# A nanobody against a PepSY domain-containing protein

The starting design was a 126-residue nanobody (VHH), modelled against the edge of a β-sheet in a PepSY domain-containing protein from Alphaproteobacteria.

Target sequence: MTRILALALALALPATAFASSDDYGLTTERMTEIRTKLTAEGYEVRKIEMEDGMIEAYVLKDGQRLEIYLDAALNVVRTKVDD

Starting nanobody: QVQLVESGGGLVQAGGSLRLSCAASGRTFSLVAMGWFRQAQGKEREFVATIILNNGSTYYTNSVKGRFTISRDDATNTVYLQMNSLKPEDTAIYYCAAARDVVIGRRYLPSSYDYWGQGTQVTVSS

Folding the sequences together gives this model.
Amino acid sequence: MTRILALALALALPATAFASSDDYGLTTERMTEIRTKLTAEGYEVRKIEMEDGMIEAYVLKDGQRLEIYLDAALNVVRTKVDD
Amino acid sequence: QVQLVESGGGLVQAGGSLRLSCAASGRTFSLVAMGWFRQAQGKEREFVATIILNNGSTYYTNSVKGRFTISRDDATNTVYLQMNSLKPEDTAIYYCAAARDVVIGRRYLPSSYDYWGQGTQVTVSS
């Protein structure tokens, strides 16, 4: 067993670098988390976007179209009927 | 338009209980929140409680926490305020209010609510 083989195995598996995003942006991981939360709460998620520095979700529940605004910790800070 | 009709007010002794009801009718699909305000004689209308209709979250003013419970009946667009351990200081006209758009941090402001009932008197005698 040689140390060269162990080094070659390390080079064959590149280190995964996960970029944490605390900037309230819409990373893939963040989008998935938001969809999962809202779907578990009974919403049909139609679109998620950034608006005015907050996460805005366009959703449907029981025939009601809603805009749900979330902060970076995913707390609901505003709820509005979607006209 | 949305119409709100309160009921359940009355005279009760301190330590007693009342249940207020608010029935909403009309374009109720446009509502996202319903709540209760109260106005004692000579005072400004003050926030009591609100419920966010789509997720069931509830909010209370500090002086009623543990004594009052807001709830809703999903089937009838009716919201309730169960008031227990009533005190003379709870004496007021209680108003139902409803909103199409609510900022949670501004839920205590009357200006956050689009529709109002006529009010129901609650009188708590010592």
């Amino acid at each position: 067993m040689t140390r060269i083989l162990a080094l070659a195995l390390a080079l064959a598996l590149p280190a995964t670098a996960f970029a944490s995003s605390d900037d309230y942006g819409l990373t893939t991981e963040r989008m998935t988390e938001i969809r999962t939360k809202l779907t578990a709460e009974g919403y049909e998620v139609r679109k998620i976007e950034m608006e005015d520095g907050m996460i805005e979700a366009y959703v449907l529940k029981d025939g009601q179209r809603l805009e749900i605004y979330l902060d970076a910790a995913l707390n609901v800070v505003r709820t509005k009927v979607d006209d | 338009q949305v119409q709100l009709v309160e009921s359940g007010g009355g005279l009760v002794q301190a330590g007693g209980s009342l249940r207020l009801s608010c029935a909403a009718s009309g374009r109720t699909f446009s509502l996202v929140a319903m709540g209760w305000f109260r106005q004692a004689q000579g005072k400004e209308r003050e926030f009591v409680a609100t419920i966010i209709l789509n997720n069931g979250s509830t909010y209370y003013t500090n002086s009623v926490k543990g004594r009052f419970t807001i709830s809703r009946d999903d089937a009838t667009n009716t919201v309730y305020l169960q008031m227990n351990s009533l005190k003379p200081e709870d004496t007021a006209i209680y108003y139902c209010a409803a909103a199409r758009d609510v900022v949670i941090g501004r839920r205590y402001l009357p200006s956050s609510y689009d529709y109002w009932g006529q009010g129901t008197q609650v009188t708590v005698s010592s």

Residues are numbered sequentially along each chain, with no antibody numbering scheme. All structures and outcomes here came from computational prediction, and none from the lab.

The binder's CDR3 ran alongside a target strand, with Arg100, Val102 and Ile104 making backbone hydrogen bonds to the target's Val81, Thr79 and Val77 respectively. Binder Arg100 formed a salt bridge with target Asp83, and binder Asp101 formed one with target Arg78. In CDR1, Phe29 and Leu31 hydrogen-bonded through the backbone to target Gln64, while Val32 rested on target Thr79, Lys80 and Val81. In CDR2, Asn54 met target Tyr43, Lys61 and Leu66.

Each step was compared with the baseline, the best design up to that point. Substitutions always refer to the binder.

## CDR3 and its neighbours along the target strand

Step 1 combined Val32Glu and Arg100Ile, and the model predicted that affinity would fall sharply. The variant could not be placed reliably on the target. Glutamate put a charge where Val32 had fitted against the strand, and isoleucine could not reproduce the salt bridge from Arg100 to target Asp83. Either might have been responsible.

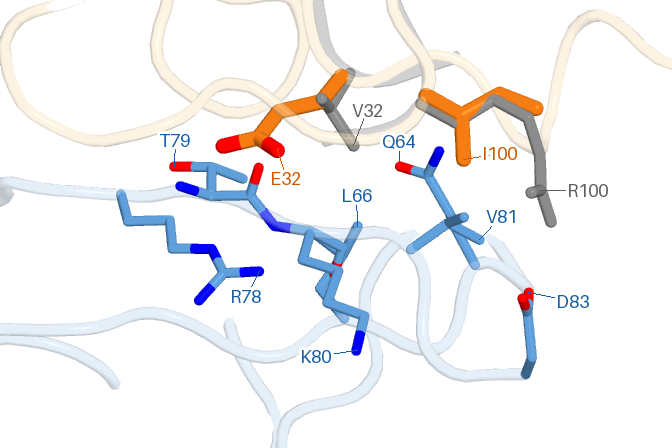
Arg100Ile and Val32Glu laid onto the baseline pose near target Thr79, Val81 and Asp83, with old side chains gray, new ones orange and target residues blue. The close-ups each come from a single predicted structure, whose polar contacts are dashed; the discussion ignores those that don't recur across predictions.

In step 2, the Val32His and Ile104Val variant's affinity was estimated to be far below the baseline's. No dependable binding mode emerged. Histidine was bulkier and more polar than the valine lying on target Thr79, Lys80 and Val81, while Val104 offered less surface to target Val77. Their effects could not be separated.

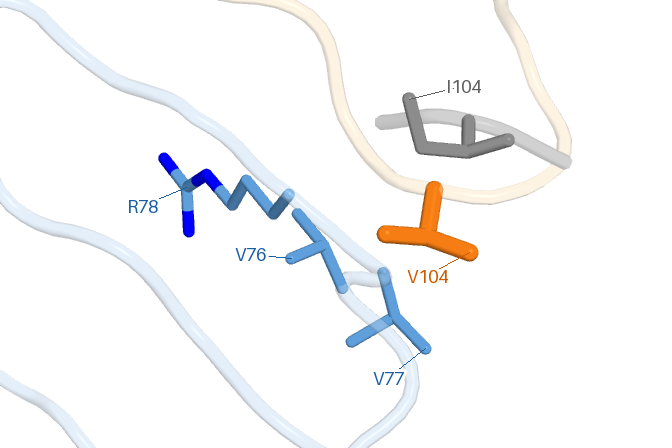
Ile104Val laid onto the baseline pose beside target Val76, Val77 and Arg78.

With Val102Gln in place at step 3, predicted binding dropped steeply, and the pose became uncertain. Val102 had paired with target Thr79 through its backbone, which glutamine could also do in principle. Valine branches at its β-carbon and favors an extended strand, so the flexible, polar replacement may have held that shape less well.

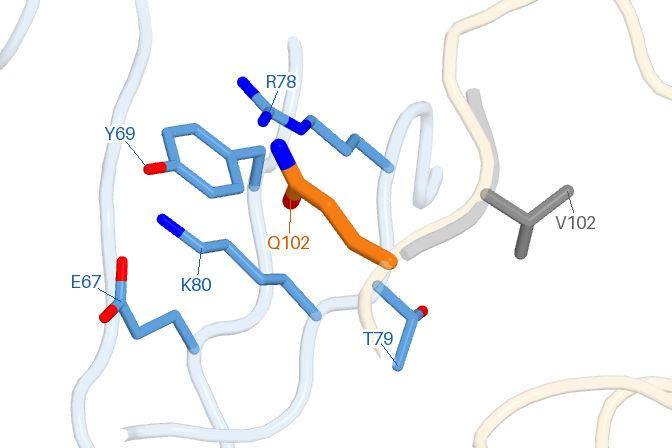
Val102Gln laid onto the baseline pose near target Glu67, Tyr69 and Thr79.

At step 4, the prediction suggested that Asp101Leu left affinity much lower. The model no longer settled on a complex. Asp101 had bridged to target Arg78 and rested against target Lys80, so leucine probably suffered from being a hydrophobic group between positively charged neighbours.

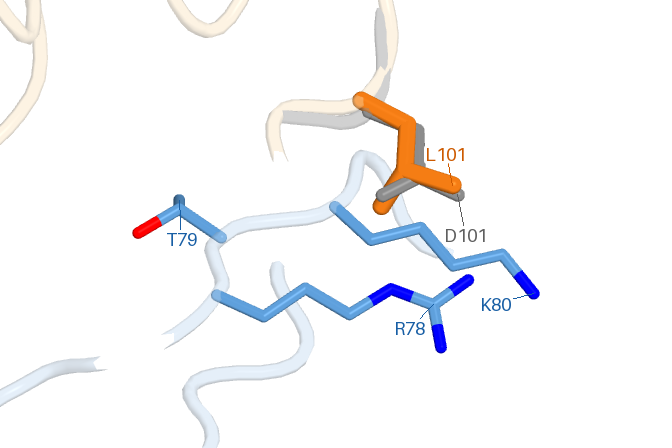
Asp101Leu laid onto the baseline pose beside target Arg78, Thr79 and Lys80.

Where Asn55Ser and Ile104Val were made together, in step 5, computed affinity slipped. Asn55 in CDR2 had only grazed target Tyr43, and serine made no consistent contact. Val104 kept the backbone bond and the packing with target Val77. Both side chains were smaller, so lost surface was a plausible cause, though neither could be singled out.

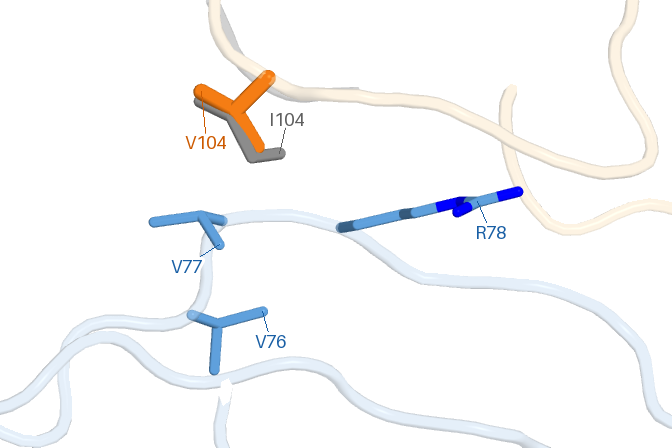
Ile104Val beside target Val76, Val77 and Arg78.

Step 6 paired Val102Ser with Ile104Val, and affinity was expected to fall a long way. This variant had no trustworthy pose, putting the backbone bonds to target Thr79 and Val77 in doubt. Val104 had been compatible with a pose in step 5, which cast suspicion on serine, a weaker strand former than valine, without proving it the cause.

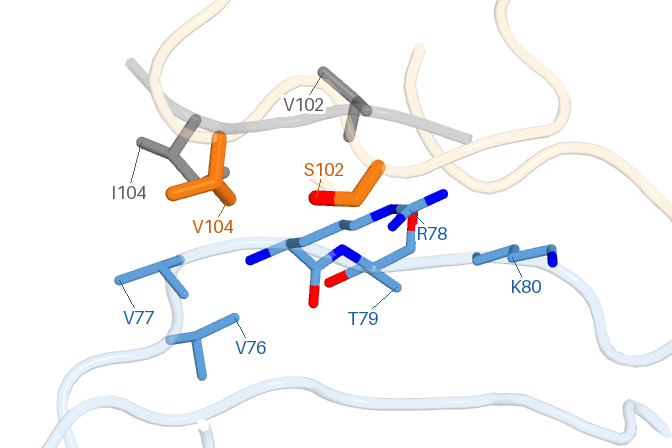
Ile104Val and Val102Ser laid onto the baseline pose along target Val76 to Lys80.

The Val102Ile variant of step 7 had an estimated affinity above the baseline's. Ile102 made the same backbone bond to target Thr79, and no new contact accounted for the gain. Isoleucine retains β-branching and adds a little hydrophobic bulk, which may have steadied the strand. This variant became the baseline.

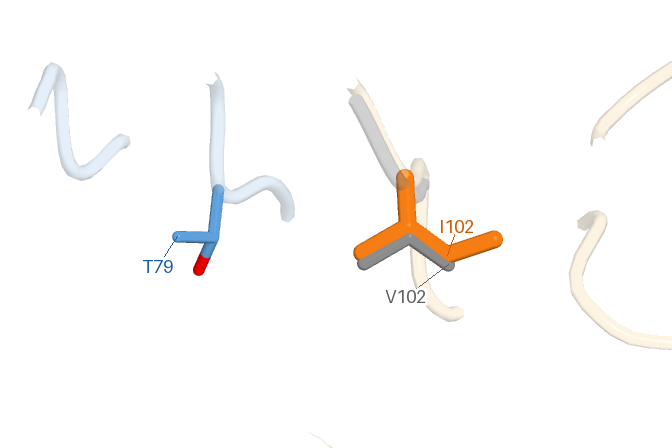
Val102Ile beside target Thr79.

With Val32Ile and Ile104Asp introduced in step 8, modelled binding fell heavily. The binder's position could no longer be assigned with confidence. Ile32 might have crowded the spot on target Thr79, Lys80 and Val81. Asp104, charged and a poor strand former, seemed ill suited to the hydrophobic target Val77, but was not tested alone.

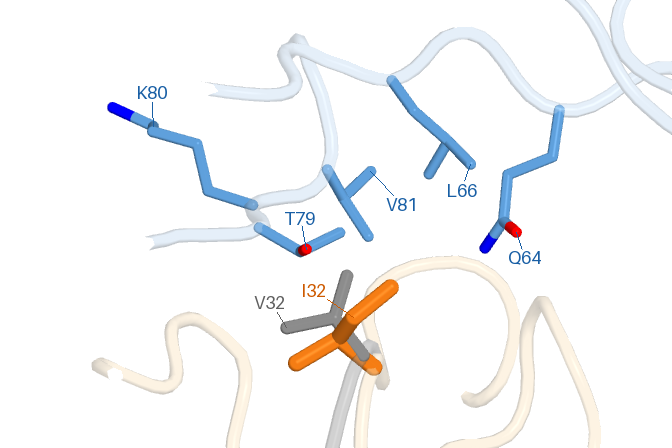
Val32Ile near target Gln64, Leu66, Thr79, Lys80 and Val81.

## CDR1 and CDR2 around target Gln64 and Tyr43

In step 9, Leu31His with Asn54Gly appeared in the model to leave affinity about where it was. His31 lost the backbone bond to target Gln64 and only brushed that residue and Val81. Gly54 kept the backbone bond to target Lys61 but gave up the hydrogen bond to Tyr43 and the packing against Leu66. Those contacts may have contributed little, or the substitutions offset each other. The baseline was retained.

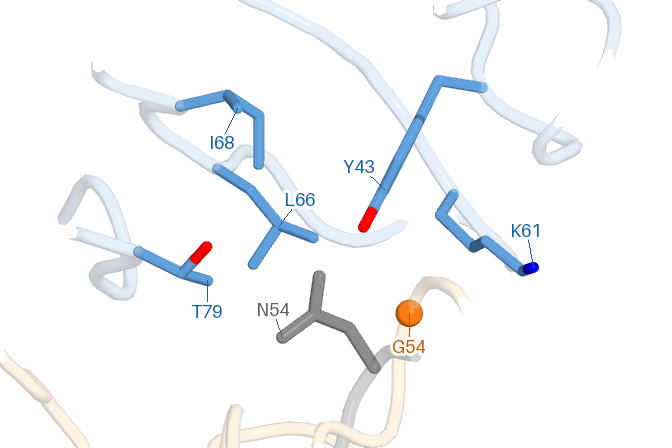
Asn54Gly near target Tyr43, Lys61 and Leu66.

When Asn55Lys was made in step 10, predicted affinity plunged. The model found no convincing arrangement of the two chains. Asn55 had made only glancing contact with target Tyr43, so the contacts did not explain so large a loss. Lysine's length or positive charge may have been hard to accommodate.

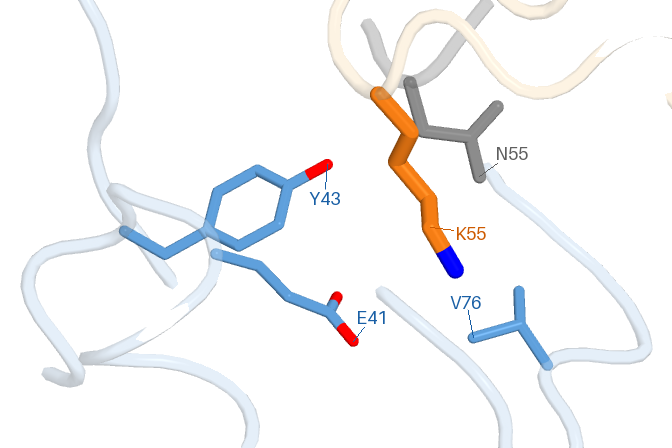
Asn55Lys near target Glu41, Tyr43 and Val76.

Step 11 brought Phe29Leu and Val103Ile, and affinity was predicted to rise. Leu29 kept the backbone bond to target Gln64 but dropped a contact that the phenylalanine had made with target Gly63 in the baseline. In CDR3, Ile103 lay against target Arg78 as valine had, perhaps covering more of its aliphatic stem. Neither substitution could be credited alone, and both joined Val102Ile in the new baseline.

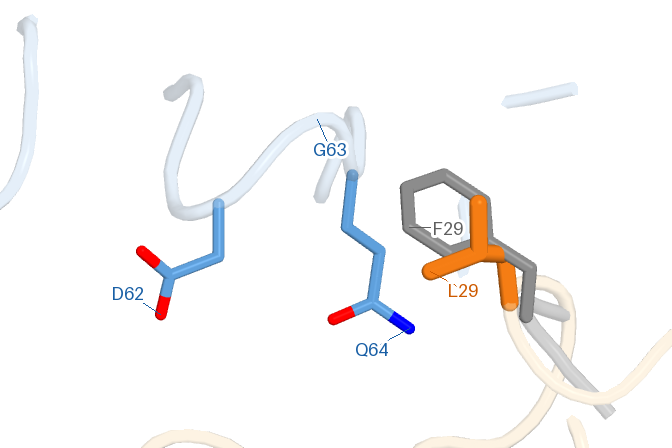
Phe29Leu beside target Asp62, Gly63 and Gln64.

In step 12, the Asn55Asp variant's affinity was estimated to be close to the baseline's. Aspartate skimmed target Tyr43 just as asparagine had. The two are nearly the same shape, and this peripheral position apparently tolerated a negative charge. The substitution was not carried forward.

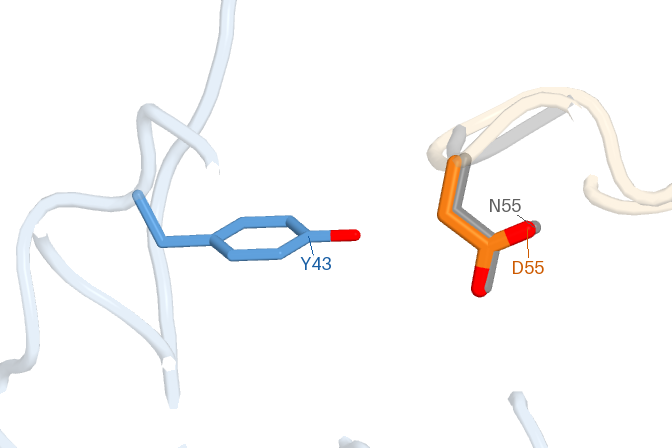
Asn55Asp beside target Tyr43.

## The Arg78 to Asp83 stretch and the flanking loops

With Asn55Val and Ile102Tyr in step 13, computed binding fell far below the baseline. Val55 gained packing against target Tyr43, and Tyr102 kept the backbone bond to target Thr79. Elsewhere, binder Leu31 lost its bond to target Gln64, while binder Val32 and Asn54 came away from target Val81 and Leu66 respectively. The large ring or the new CDR2 contact may have shifted the whole binder.

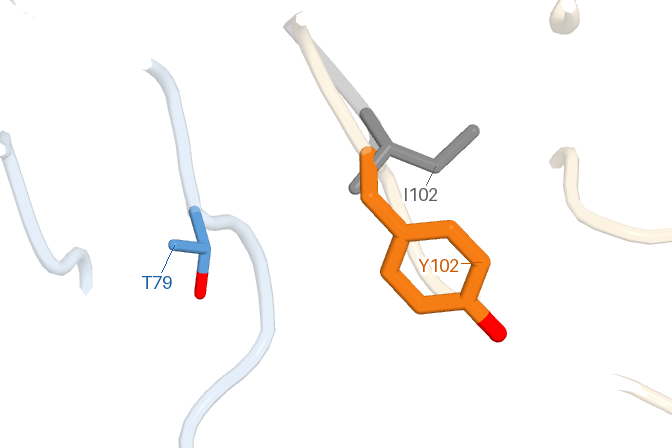
Ile102Tyr beside target Thr79.

For step 14, the model indicated that Asp101Glu with Ile102Leu left affinity much lower. Glu101 still bridged to target Arg78 and lay against Lys80, and Leu102 still paired with target Thr79, but binder Arg100 no longer rested on target Val81. A longer acid or the loss of β-branching could have disturbed the loop. Conserving chemical class at both positions was not enough.

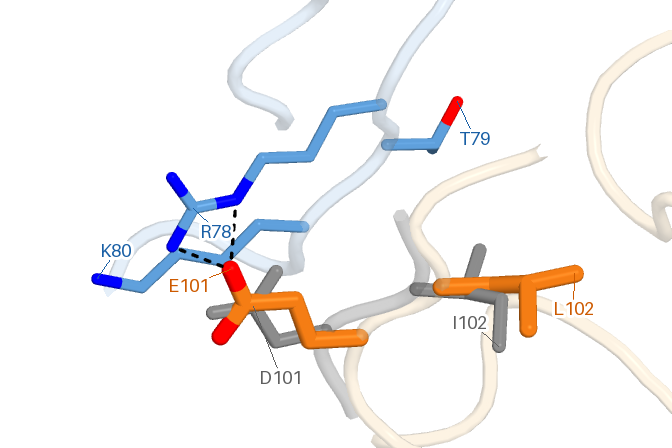
Asp101Glu and Ile102Leu beside target Arg78, Thr79 and Lys80.

Where Asp101Gln was made, in step 15, expected affinity dropped sharply, and the docking became unreliable. Glutamine could hydrogen-bond but could not replace the salt bridge to target Arg78. Together with the leucine result, this suggested that the charge mattered, while step 14 left open whether aspartate's short reach did too.

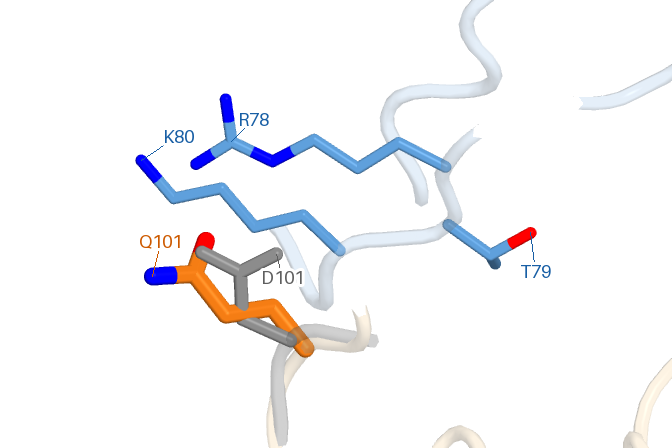
Asp101Gln laid onto the baseline pose beside target Arg78, Thr79 and Lys80.

Step 16 combined Ser30Tyr and Arg100Glu, and a large fall in affinity was predicted. Tyr30 settled against target Val81, which serine had only brushed. Glu100 lost the backbone bond and packing with Val81 and the salt bridge to target Asp83, keeping only faint contact with the strand. Binder Leu31 and Val32 also lost their holds on target Gln64 and Val81 respectively. Repulsion from Asp83 was plausible, as was crowding by the tyrosine.

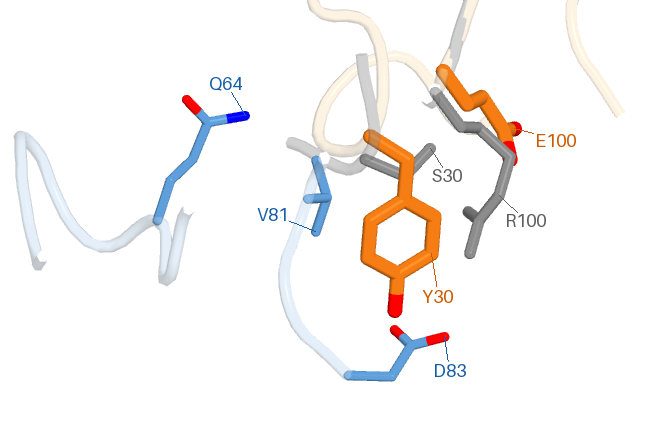
Arg100Glu and Ser30Tyr near target Gln64, Val81 and Asp83.

The Leu29Ser variant of step 17 was estimated to bind more weakly than the baseline. Ser29 preserved the backbone bond to target Gln64, so the contacts offered no explanation. A hydrophobic side chain here may have helped to hold CDR1 in shape.

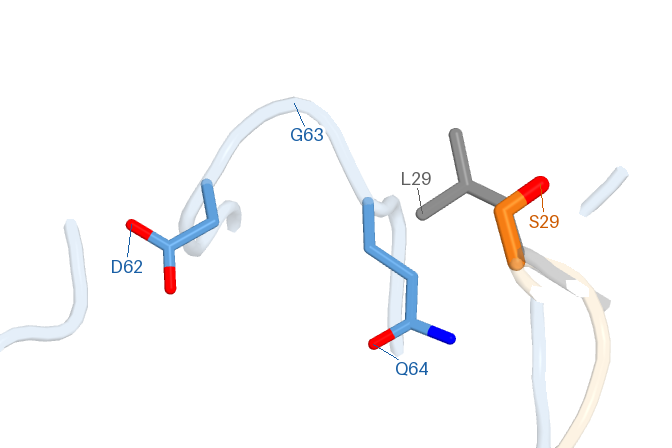
Leu29Ser beside target Asp62, Gly63 and Gln64.

With Arg100Asp in place at step 18, predicted binding fell steeply. Asp100 kept the backbone bond to target Val81 but lost the packing against it and the salt bridge to target Asp83. Binder Val32 also slipped off Val81. This single substitution suggested that backbone pairing was insufficient without arginine's long stem and positive tip.

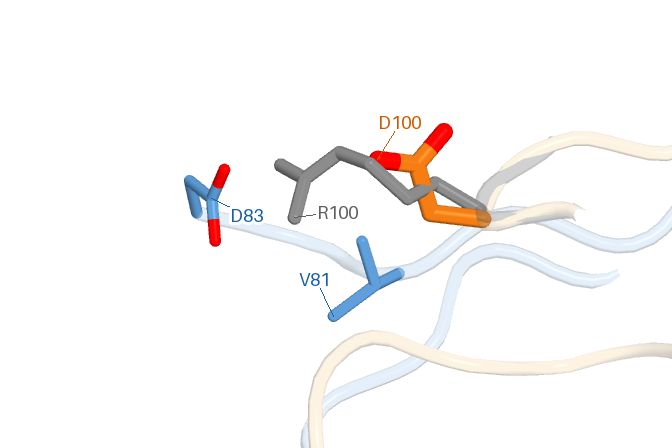
Arg100Asp beside target Val81 and Asp83.

## The interface as a whole

The best design was the baseline from step 11, carrying Phe29Leu, Val102Ile and Val103Ile. It was predicted to bind better than the starting nanobody, with a confidently modelled interface that preserved the original contacts.

Final nanobody: QVQLVESGGGLVQAGGSLRLSCAASGRTLSLVAMGWFRQAQGKEREFVATIILNNGSTYYTNSVKGRFTISRDDATNTVYLQMNSLKPEDTAIYYCAAARDIIIGRRYLPSSYDYWGQGTQVTVSS

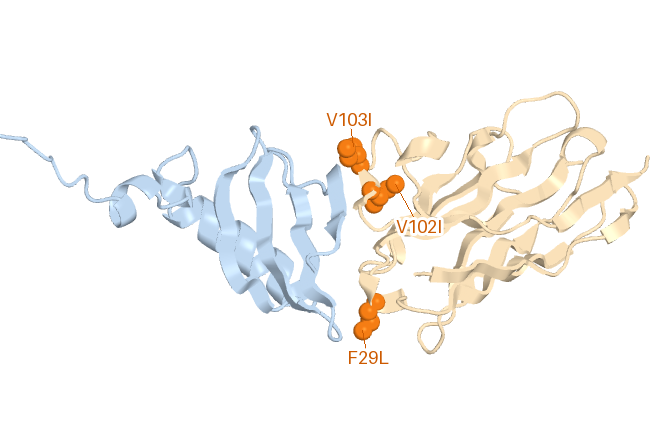
The final complex, with the target pale blue, the binder pale orange and the side chains that differ from the start shown as orange spheres.

The predictions favored a binder whose CDR3 paired with the target strand from Val77 to Val81 and matched the charges along it. That meant arginine at binder position 100, reaching over target Val81 to Asp83, and aspartate at 101, facing target Arg78 and Lys80. Positions 102 to 104 did best with hydrophobic, β-branched side chains. Isoleucine occupied all three in the best design, although its benefit was isolated only at 102.

Outside CDR3, the predictions favored a hydrophobic residue at binder position 29 and keeping the small valine at 32, though the latter was only ever changed in combination. Positions 31 and 54 tolerated a joint change, and 55 accepted asparagine or aspartate.

The changes to avoid, by these predictions, were an acid at binder position 100, a neutral residue at 101, lysine at 55 and serine at 29. Every variant with a polar, aromatic or non-β-branched residue at 102 also fared much worse. A new contact at the margin never made up for loosening the contacts around target Val81.